# Reading the interface between a minibinder and a Sel1 repeat protein

The target is a Sel1 repeat family protein from Pseudomonadota, or possibly one domain of it.

Target sequence: MPFSDIEIQPGGLLGADANADEFYQAGLACAAGVGSEMDLISAHKWFNLAVSKGHEEARVQRQEMADMLSSEEVKVALSSARDWLSLAN

Starting minibinder, 70 residues: SPVTREDLEREAREIREFAEEGIHPSMARIFLDRFSKILARFDEIPEEERQRAHRTFLTFRRIAEEKRAR

Here is the predicted structure of the unmutated complex.
């Protein structure tokens, strides 16, 4: 489906019951610009959700996102993760 | 203009150089892995994906150069 007019962002089909690796892979895709433009704020969100599910390597990547983002952008990512969980139910 | 194999090979070398300097090495590893996968199947990858990889590189380079300057 390389020419779809409607593209699903990385992680767009995930529910709140997704496992840690699914969140981690969504984070990697956002960070690398796979399937959508690079989005470090979204990558931080997905890595943070992966960490909350026990994914250890996601902790390293979350910190890398924080180092590349402003503190305000990190606050947006944290809010987005919280809001996503609230809405995914 | 189309993104060539040579463009991506040059960009991967630049990413590697930033990593060797210790500039965002975990992020560089992510990009190098993606570039490797694209280069391995270059003729099968849609032009849109090649262009996106190139744009991602440009963003990384800007961020990496800002860190180097600090």

The target's site combines a nonpolar patch (Leu28, Ala31, Ala32, Met38, Met65, Met68), a loop running from Gly33 through Met38, and acidic side chains including Glu37, Glu64 and Asp67. The binder faces it mainly with helices 2 and 3.

Every structure here, and every verdict on binding, is a computational estimate rather than a measurement. Each variant is made from the best design so far, called the template, and compared with it. Residues belong to the binder unless marked as the target's.

## Along the target's loop

Q: Arg34 rests on target Ala32 and Val34 and hydrogen-bonds to the backbone of target Gly33, while Thr56 touches target Met38. Would p.Arg34Lys with p.Thr56Tyr improve, impair or maintain binding?

A: It is predicted to impair binding severely. No reliable bound arrangement emerges. Lysine's shorter reach or tyrosine's bulk could be responsible.

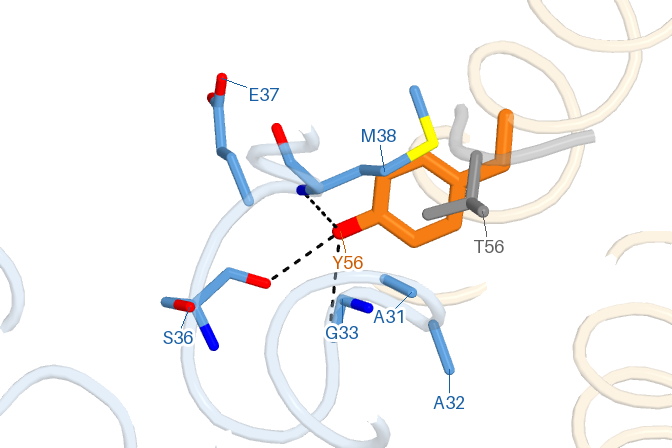
The p.Thr56Tyr swap, with the old side chain gray, the new one orange, and target residues including Ala32 and Met38 blue. Throughout, dashed lines are the polar contacts of just the one model drawn; the description keeps to bonds found in a majority of the models.

Q: Phe31 touches target Ala32 and Met38. Arg52 lies along the loop, bonding to the target's Ser36 backbone and Glu37 side chain. True or false: p.Phe31Val with p.Arg52Trp changes binding very little.

A: False; predicted binding deteriorates sharply. The binder's placement becomes uncertain, perhaps because it gives up both nonpolar surface and a salt bridge.

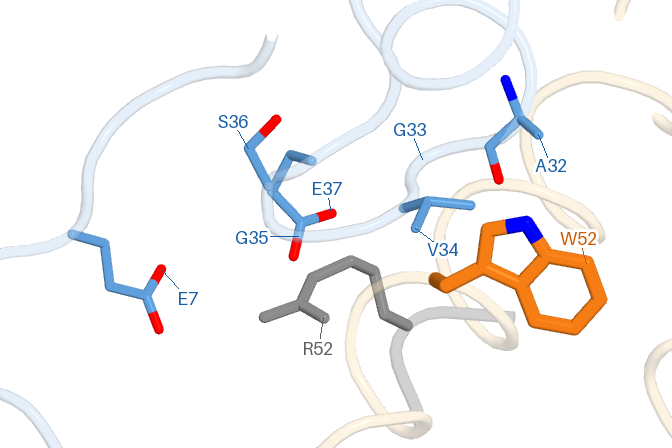
The p.Arg52Trp swap, laid onto the template's pose near target Gly33, Ser36 and Glu37.

## The first turn of helix 2

Q: Met27 nestles among target Ala31, Glu64, Met65 and Met68. Is binding preserved with p.Met27Tyr?

A: No, it is predicted to fall, and the complex cannot be modelled with confidence. A rigid ring may fit poorly where methionine can bend.

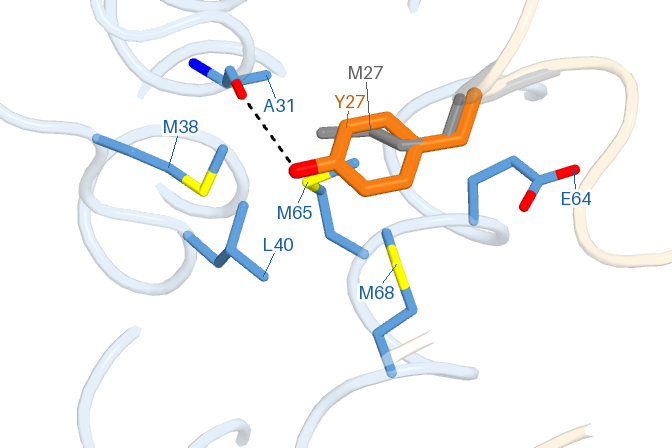
The p.Met27Tyr swap among target Ala31, Met65 and Met68.

Q: Ser26 sits against target Glu64. Which should bind more tightly, the p.Ser26Ala variant or the template?

A: The variant, by a wide predicted margin, and it becomes the template. Ala26 keeps the contact, the Met27 backbone gains a hydrogen bond to target Glu64, and Ile30 now reaches target Ala31 and Gln61. Serine's hydroxyl may have competed with the glutamate for the exposed backbone amides at the helix start.

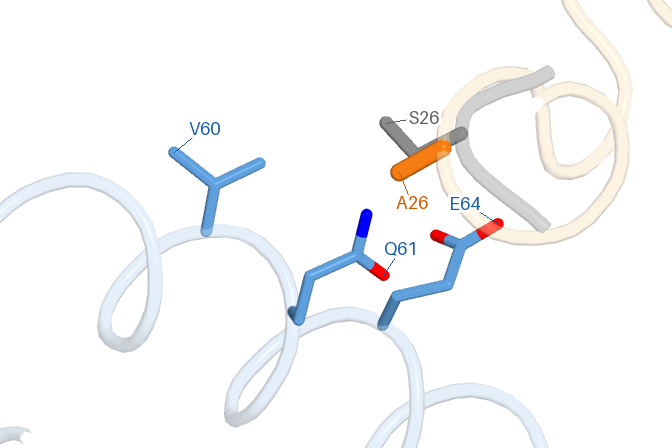
The p.Ser26Ala swap beside target Val60, Gln61 and Glu64.

## Around target Glu37 and Met38

Q: Arg52 forms a salt bridge with target Glu37, and Thr59 leans on target Met38. Which way does binding move with p.Arg52Met and p.Thr59Met?

A: Steeply downward, in the prediction, with no dependable docking. The lost charge is a plausible cause, though crowding at position 59 could contribute.

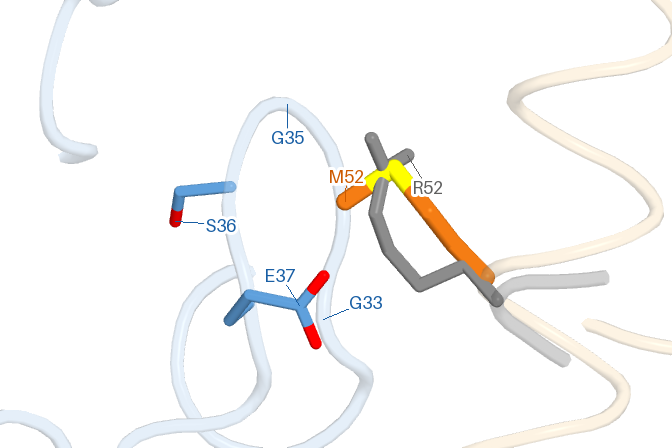
The p.Arg52Met swap beside target Gly33, Gly35, Ser36 and Glu37.

Q: Phe31 covers target Ala32 and Met38, and Ile63 meets target Met68. Is p.Phe31Ile with p.Ile63Leu an improvement?

A: Yes, a predicted improvement, and both swaps enter the template. Ile31 only grazes target Met38, which Met27 now reaches, and Leu63 stays on target Met68. Meanwhile His24 leaves target Glu64, and Arg52 loses its hydrogen bond to target Ser36. The nonpolar surfaces may fit together better, but neither swap can claim the credit alone.

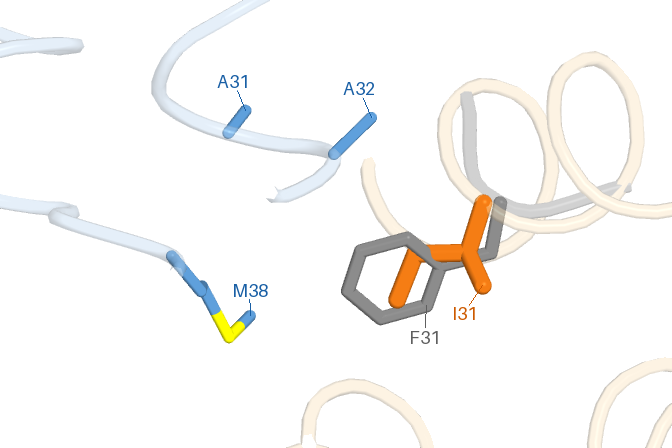
The p.Phe31Ile swap near target Ala31, Ala32 and Met38.

Q: Arg52 now pairs with target Glu7 and Glu37 while lying against the loop. Would you expect p.Arg52Asn to improve, impair or maintain binding?

A: The model predicts a large impairment. Asn52 merely brushes the loop, although Arg55 adds contact with target Glu37. Short and neutral, asparagine probably cannot replace arginine's reach or charge.

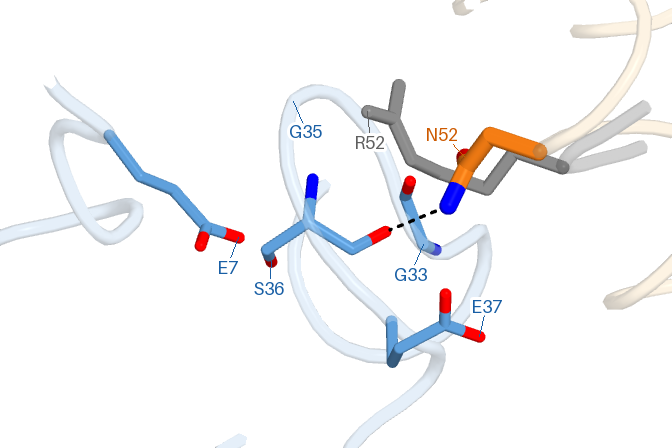
The p.Arg52Asn swap with target Glu7, Ser36 and Glu37.

Q: His24 touches target Met68, and Thr56 touches target Met38. True or false: p.His24Lys with p.Thr56Tyr makes little difference to binding.

A: False; computed binding is far weaker, and no trustworthy pose is found. Tyr56 again accompanies a large loss, which raises suspicion without isolating it.

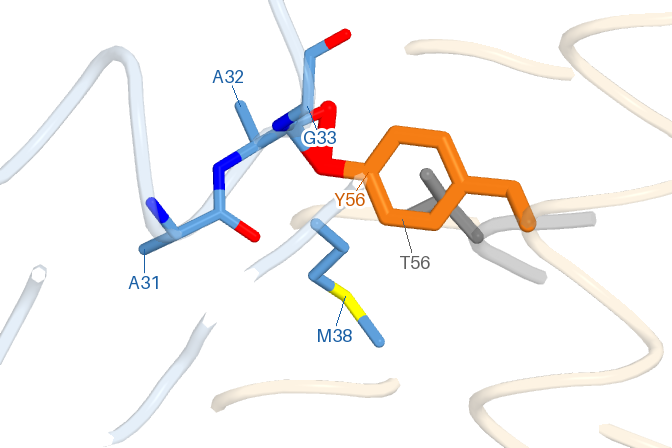
The p.Thr56Tyr swap near target Ala31, Ala32, Gly33 and Met38.

## Helix 2 and the nonpolar patch

Q: Pro25 opens helix 2 and hardly contacts target Glu64. Does binding survive p.Pro25Arg intact?

A: No, it is predicted to drop greatly. Arg25 makes the same faint contact, so the contacts do not explain the loss. Proline may help by holding the start of the helix in shape.

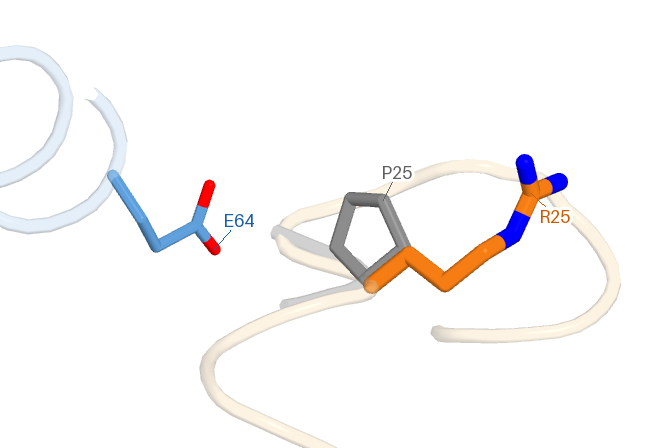
The p.Pro25Arg swap beside target Glu64.

Q: Pro25 skims target Glu64, while Ile30 lies on target Leu28, Ala31, Ala32 and Gln61. Which binds more tightly, the template or the variant with p.Pro25Tyr and p.Ile30Tyr?

A: The template, by a large computed margin. Tyr25 gains a backbone hydrogen bond to target Glu64, but Tyr30 keeps only target Leu28 and Ala32, and Met27 loses its packing against target Leu40 and Glu64. Either ring might unseat the helix.

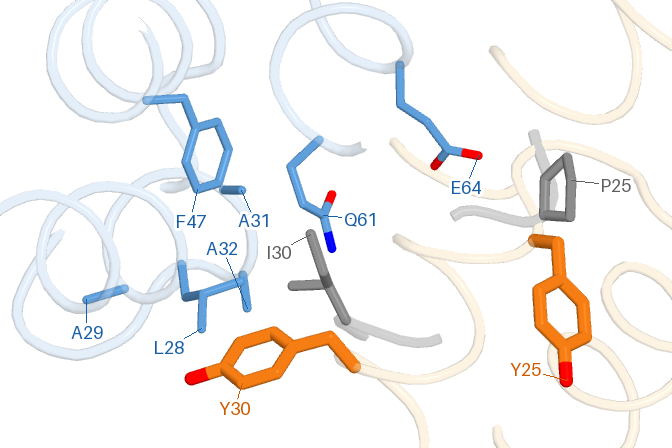
The p.Ile30Tyr and p.Pro25Tyr swaps with target Leu28, Ala32, Gln61 and Glu64.

Q: Pro25 has only its glancing contact with target Glu64, whereas Arg55 forms a salt bridge with target Glu37. Where does binding go with p.Pro25Gly and p.Arg55Phe?

A: Far downward, by prediction. Gly25 remains marginal, Phe55 finds no lasting partner, and Arg52 also lets go of target Glu37. Both the lost salt bridges and a floppier helix start could matter.

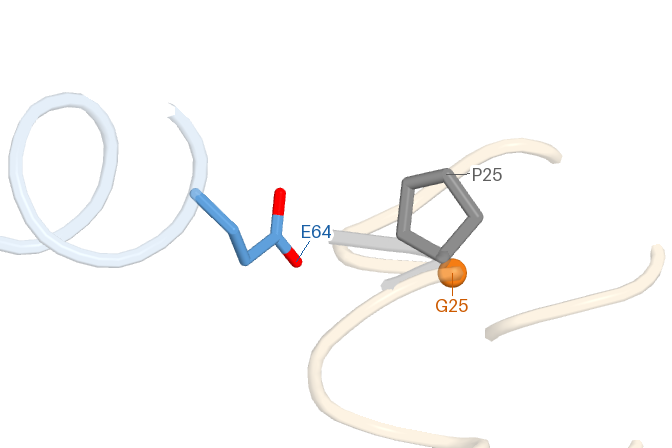
The p.Pro25Gly swap beside target Glu64.

Q: Met27 contacts target Ala31, Met38, Leu40, Glu64 and Met68. Does p.Met27Leu improve on the template?

A: No, it is a large predicted step backward. Leu27 retains only target Met38 and Met68, and Leu63 slips off the latter. Together with the tyrosine result, this suggests that the pocket prefers a long, flexible, unbranched chain.

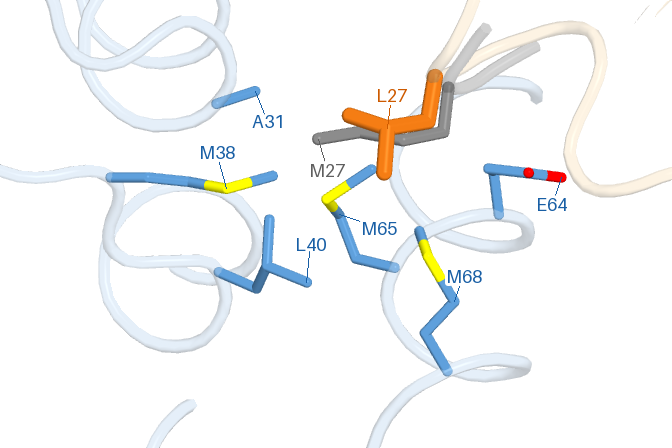
The p.Met27Leu swap among target Ala31, Met38, Leu40 and Met68.

## The face of helix 3

Q: Thr56 rests on target Met38. Does p.Thr56Ile alone improve, impair or maintain binding?

A: It is expected to impair binding heavily, and the binder has no convincing placement. Since both tyrosine variants also fare badly, this spot may need threonine's small size or its hydroxyl.

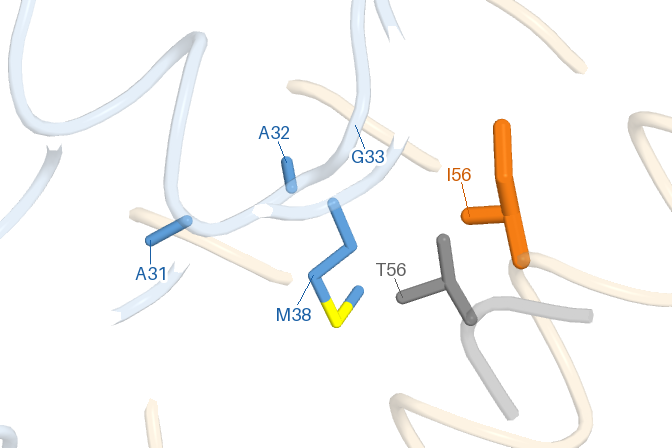
The p.Thr56Ile swap near target Ala31, Ala32, Gly33 and Met38.

Q: Arg52 bridges target Glu7 and Glu37, while Phe60 scarcely reaches target Met68. True or false: p.Arg52Met with p.Phe60Trp leaves binding nearly unchanged.

A: False; modelled binding deteriorates. Met52 touches target Ser36 and Glu37 without salt bridges. Trp60 contacts target Ala31, Met65 and Met68 and hydrogen-bonds to that alanine's backbone. These contacts may partly offset the lost charge, but Trp60 is not tested alone.

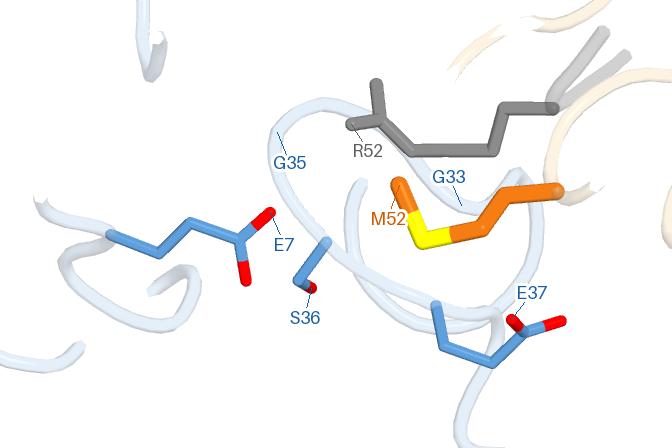
The p.Arg52Met swap with target Glu7, Ser36 and Glu37.

Q: Besides making its salt bridges, Arg52 lies against target Gly33, Ser36 and Glu37. Is binding preserved with p.Arg52Trp by itself?

A: No, predicted binding is much reduced. Trp52 covers target Gly35, Ser36 and Glu37, while Met27 loses target Leu40 and its backbone bond to target Glu64. Covering the loop seems a poor substitute for matching its charge.

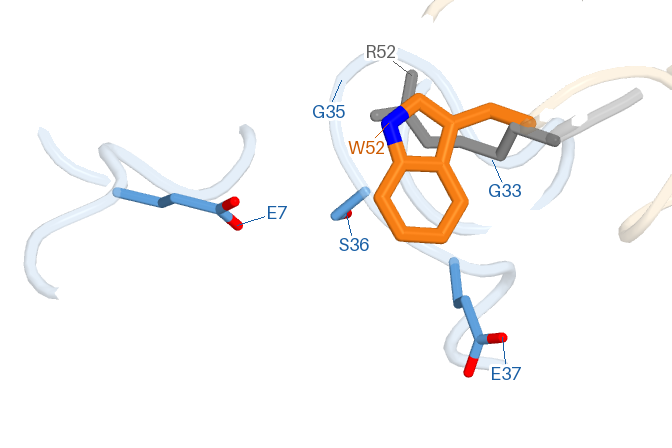
The p.Arg52Trp swap with target Glu7, Gly35, Ser36 and Glu37.

## Beside target Glu64, Asp67 and Met68

Q: His24 and Leu63 both touch target Met68. Compare the template with the variant carrying p.His24Tyr and p.Leu63Lys: which binds more tightly?

A: The variant is predicted to, and it becomes the template. Tyr24 spreads over target Glu64, Asp67 and Met68, hydrogen-bonding to the aspartate. Lys63 still touches target Met68 and also bonds to its backbone. Phe60 settles on that methionine, Arg70 bonds to the backbone of target Asp67, and Met27 trades packing against target Met38 and Glu64 for target Met65. Side chains that combine a nonpolar body with a polar tip seem to suit this edge, though the two swaps' shares are unknown.

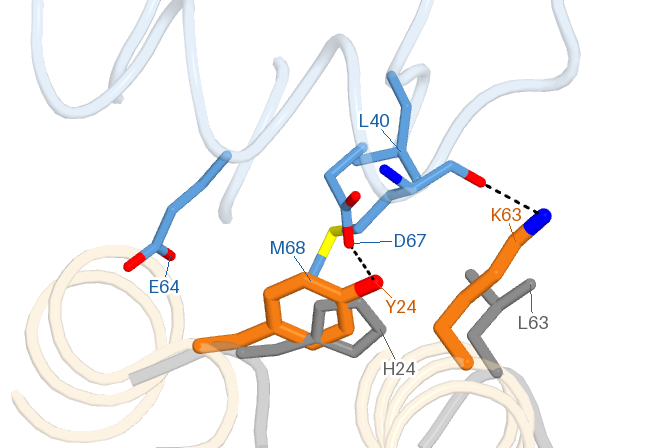
The p.His24Tyr and p.Leu63Lys swaps around target Glu64, Asp67 and Met68.

Q: Ala26 touches target Glu64 and hydrogen-bonds to it through its own backbone. Is p.Ala26His an improvement?

A: No, predicted binding is on par, so the template stays. His26 keeps both interactions and adds target Val60, while Phe60 loses target Met68. Small size is apparently not essential here, perhaps because the backbone supplies the hydrogen bond.

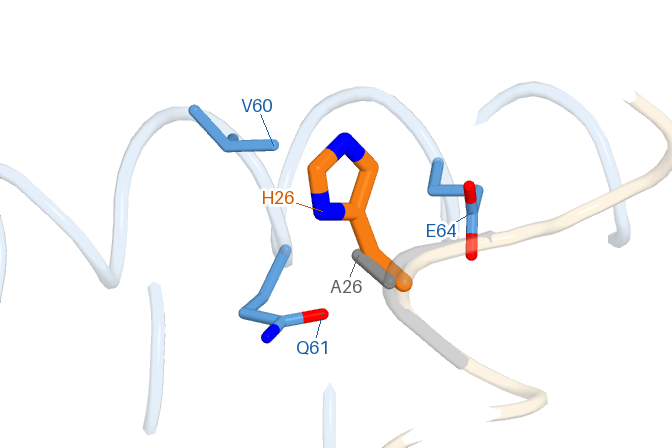
The p.Ala26His swap beside target Val60, Gln61 and Glu64.

## The whole interface

The best design carries p.His24Tyr, p.Ser26Ala, p.Phe31Ile and p.Ile63Lys, the last by way of leucine. Its interface is confidently modelled, and it is predicted to bind far better than the starting design.

Final sequence: SPVTREDLEREAREIREFAEEGIYPAMARIILDRFSKILARFDEIPEEERQRAHRTFLTFRRKAEEKRAR

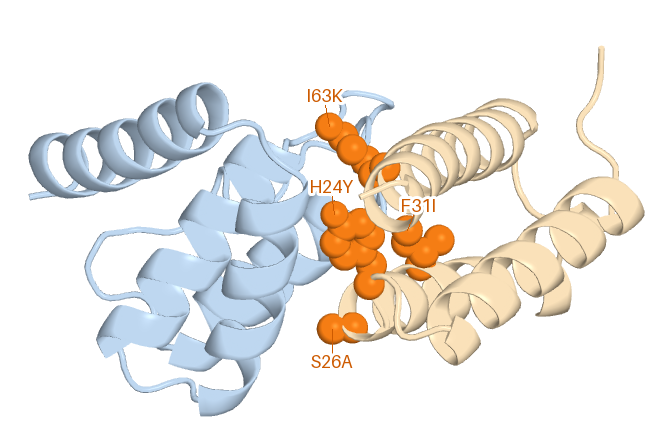
The final complex, with the target pale blue, the binder pale orange, and side chains that differ from the start as orange spheres.

On helix 2, the predictions favor flexible Met27 and aliphatic Ile30 against the target's nonpolar patch. They favor proline at 25 and alanine or histidine over serine at 26, with the backbone of residues 26 and 27 bonding to target Glu64. Arg34 rests on target Ala32 and Val34.

On helix 3, they favor long, positive side chains facing target Glu37, most clearly Arg52 and probably Arg55, with compact threonines at 56 and perhaps 59 against target Met38. Around target Asp67 and Met68, Tyr24 and Lys63 combine packing with hydrogen bonds, supported by Phe60 and by salt bridges from Lys67 and Arg70. The evidence for Tyr24, Ile31 and Lys63 comes only from paired swaps.

The predictions argue against removing the charge at 52, enlarging Thr56, putting a branched or aromatic side chain at 27, or replacing Pro25, however little of the target it touches.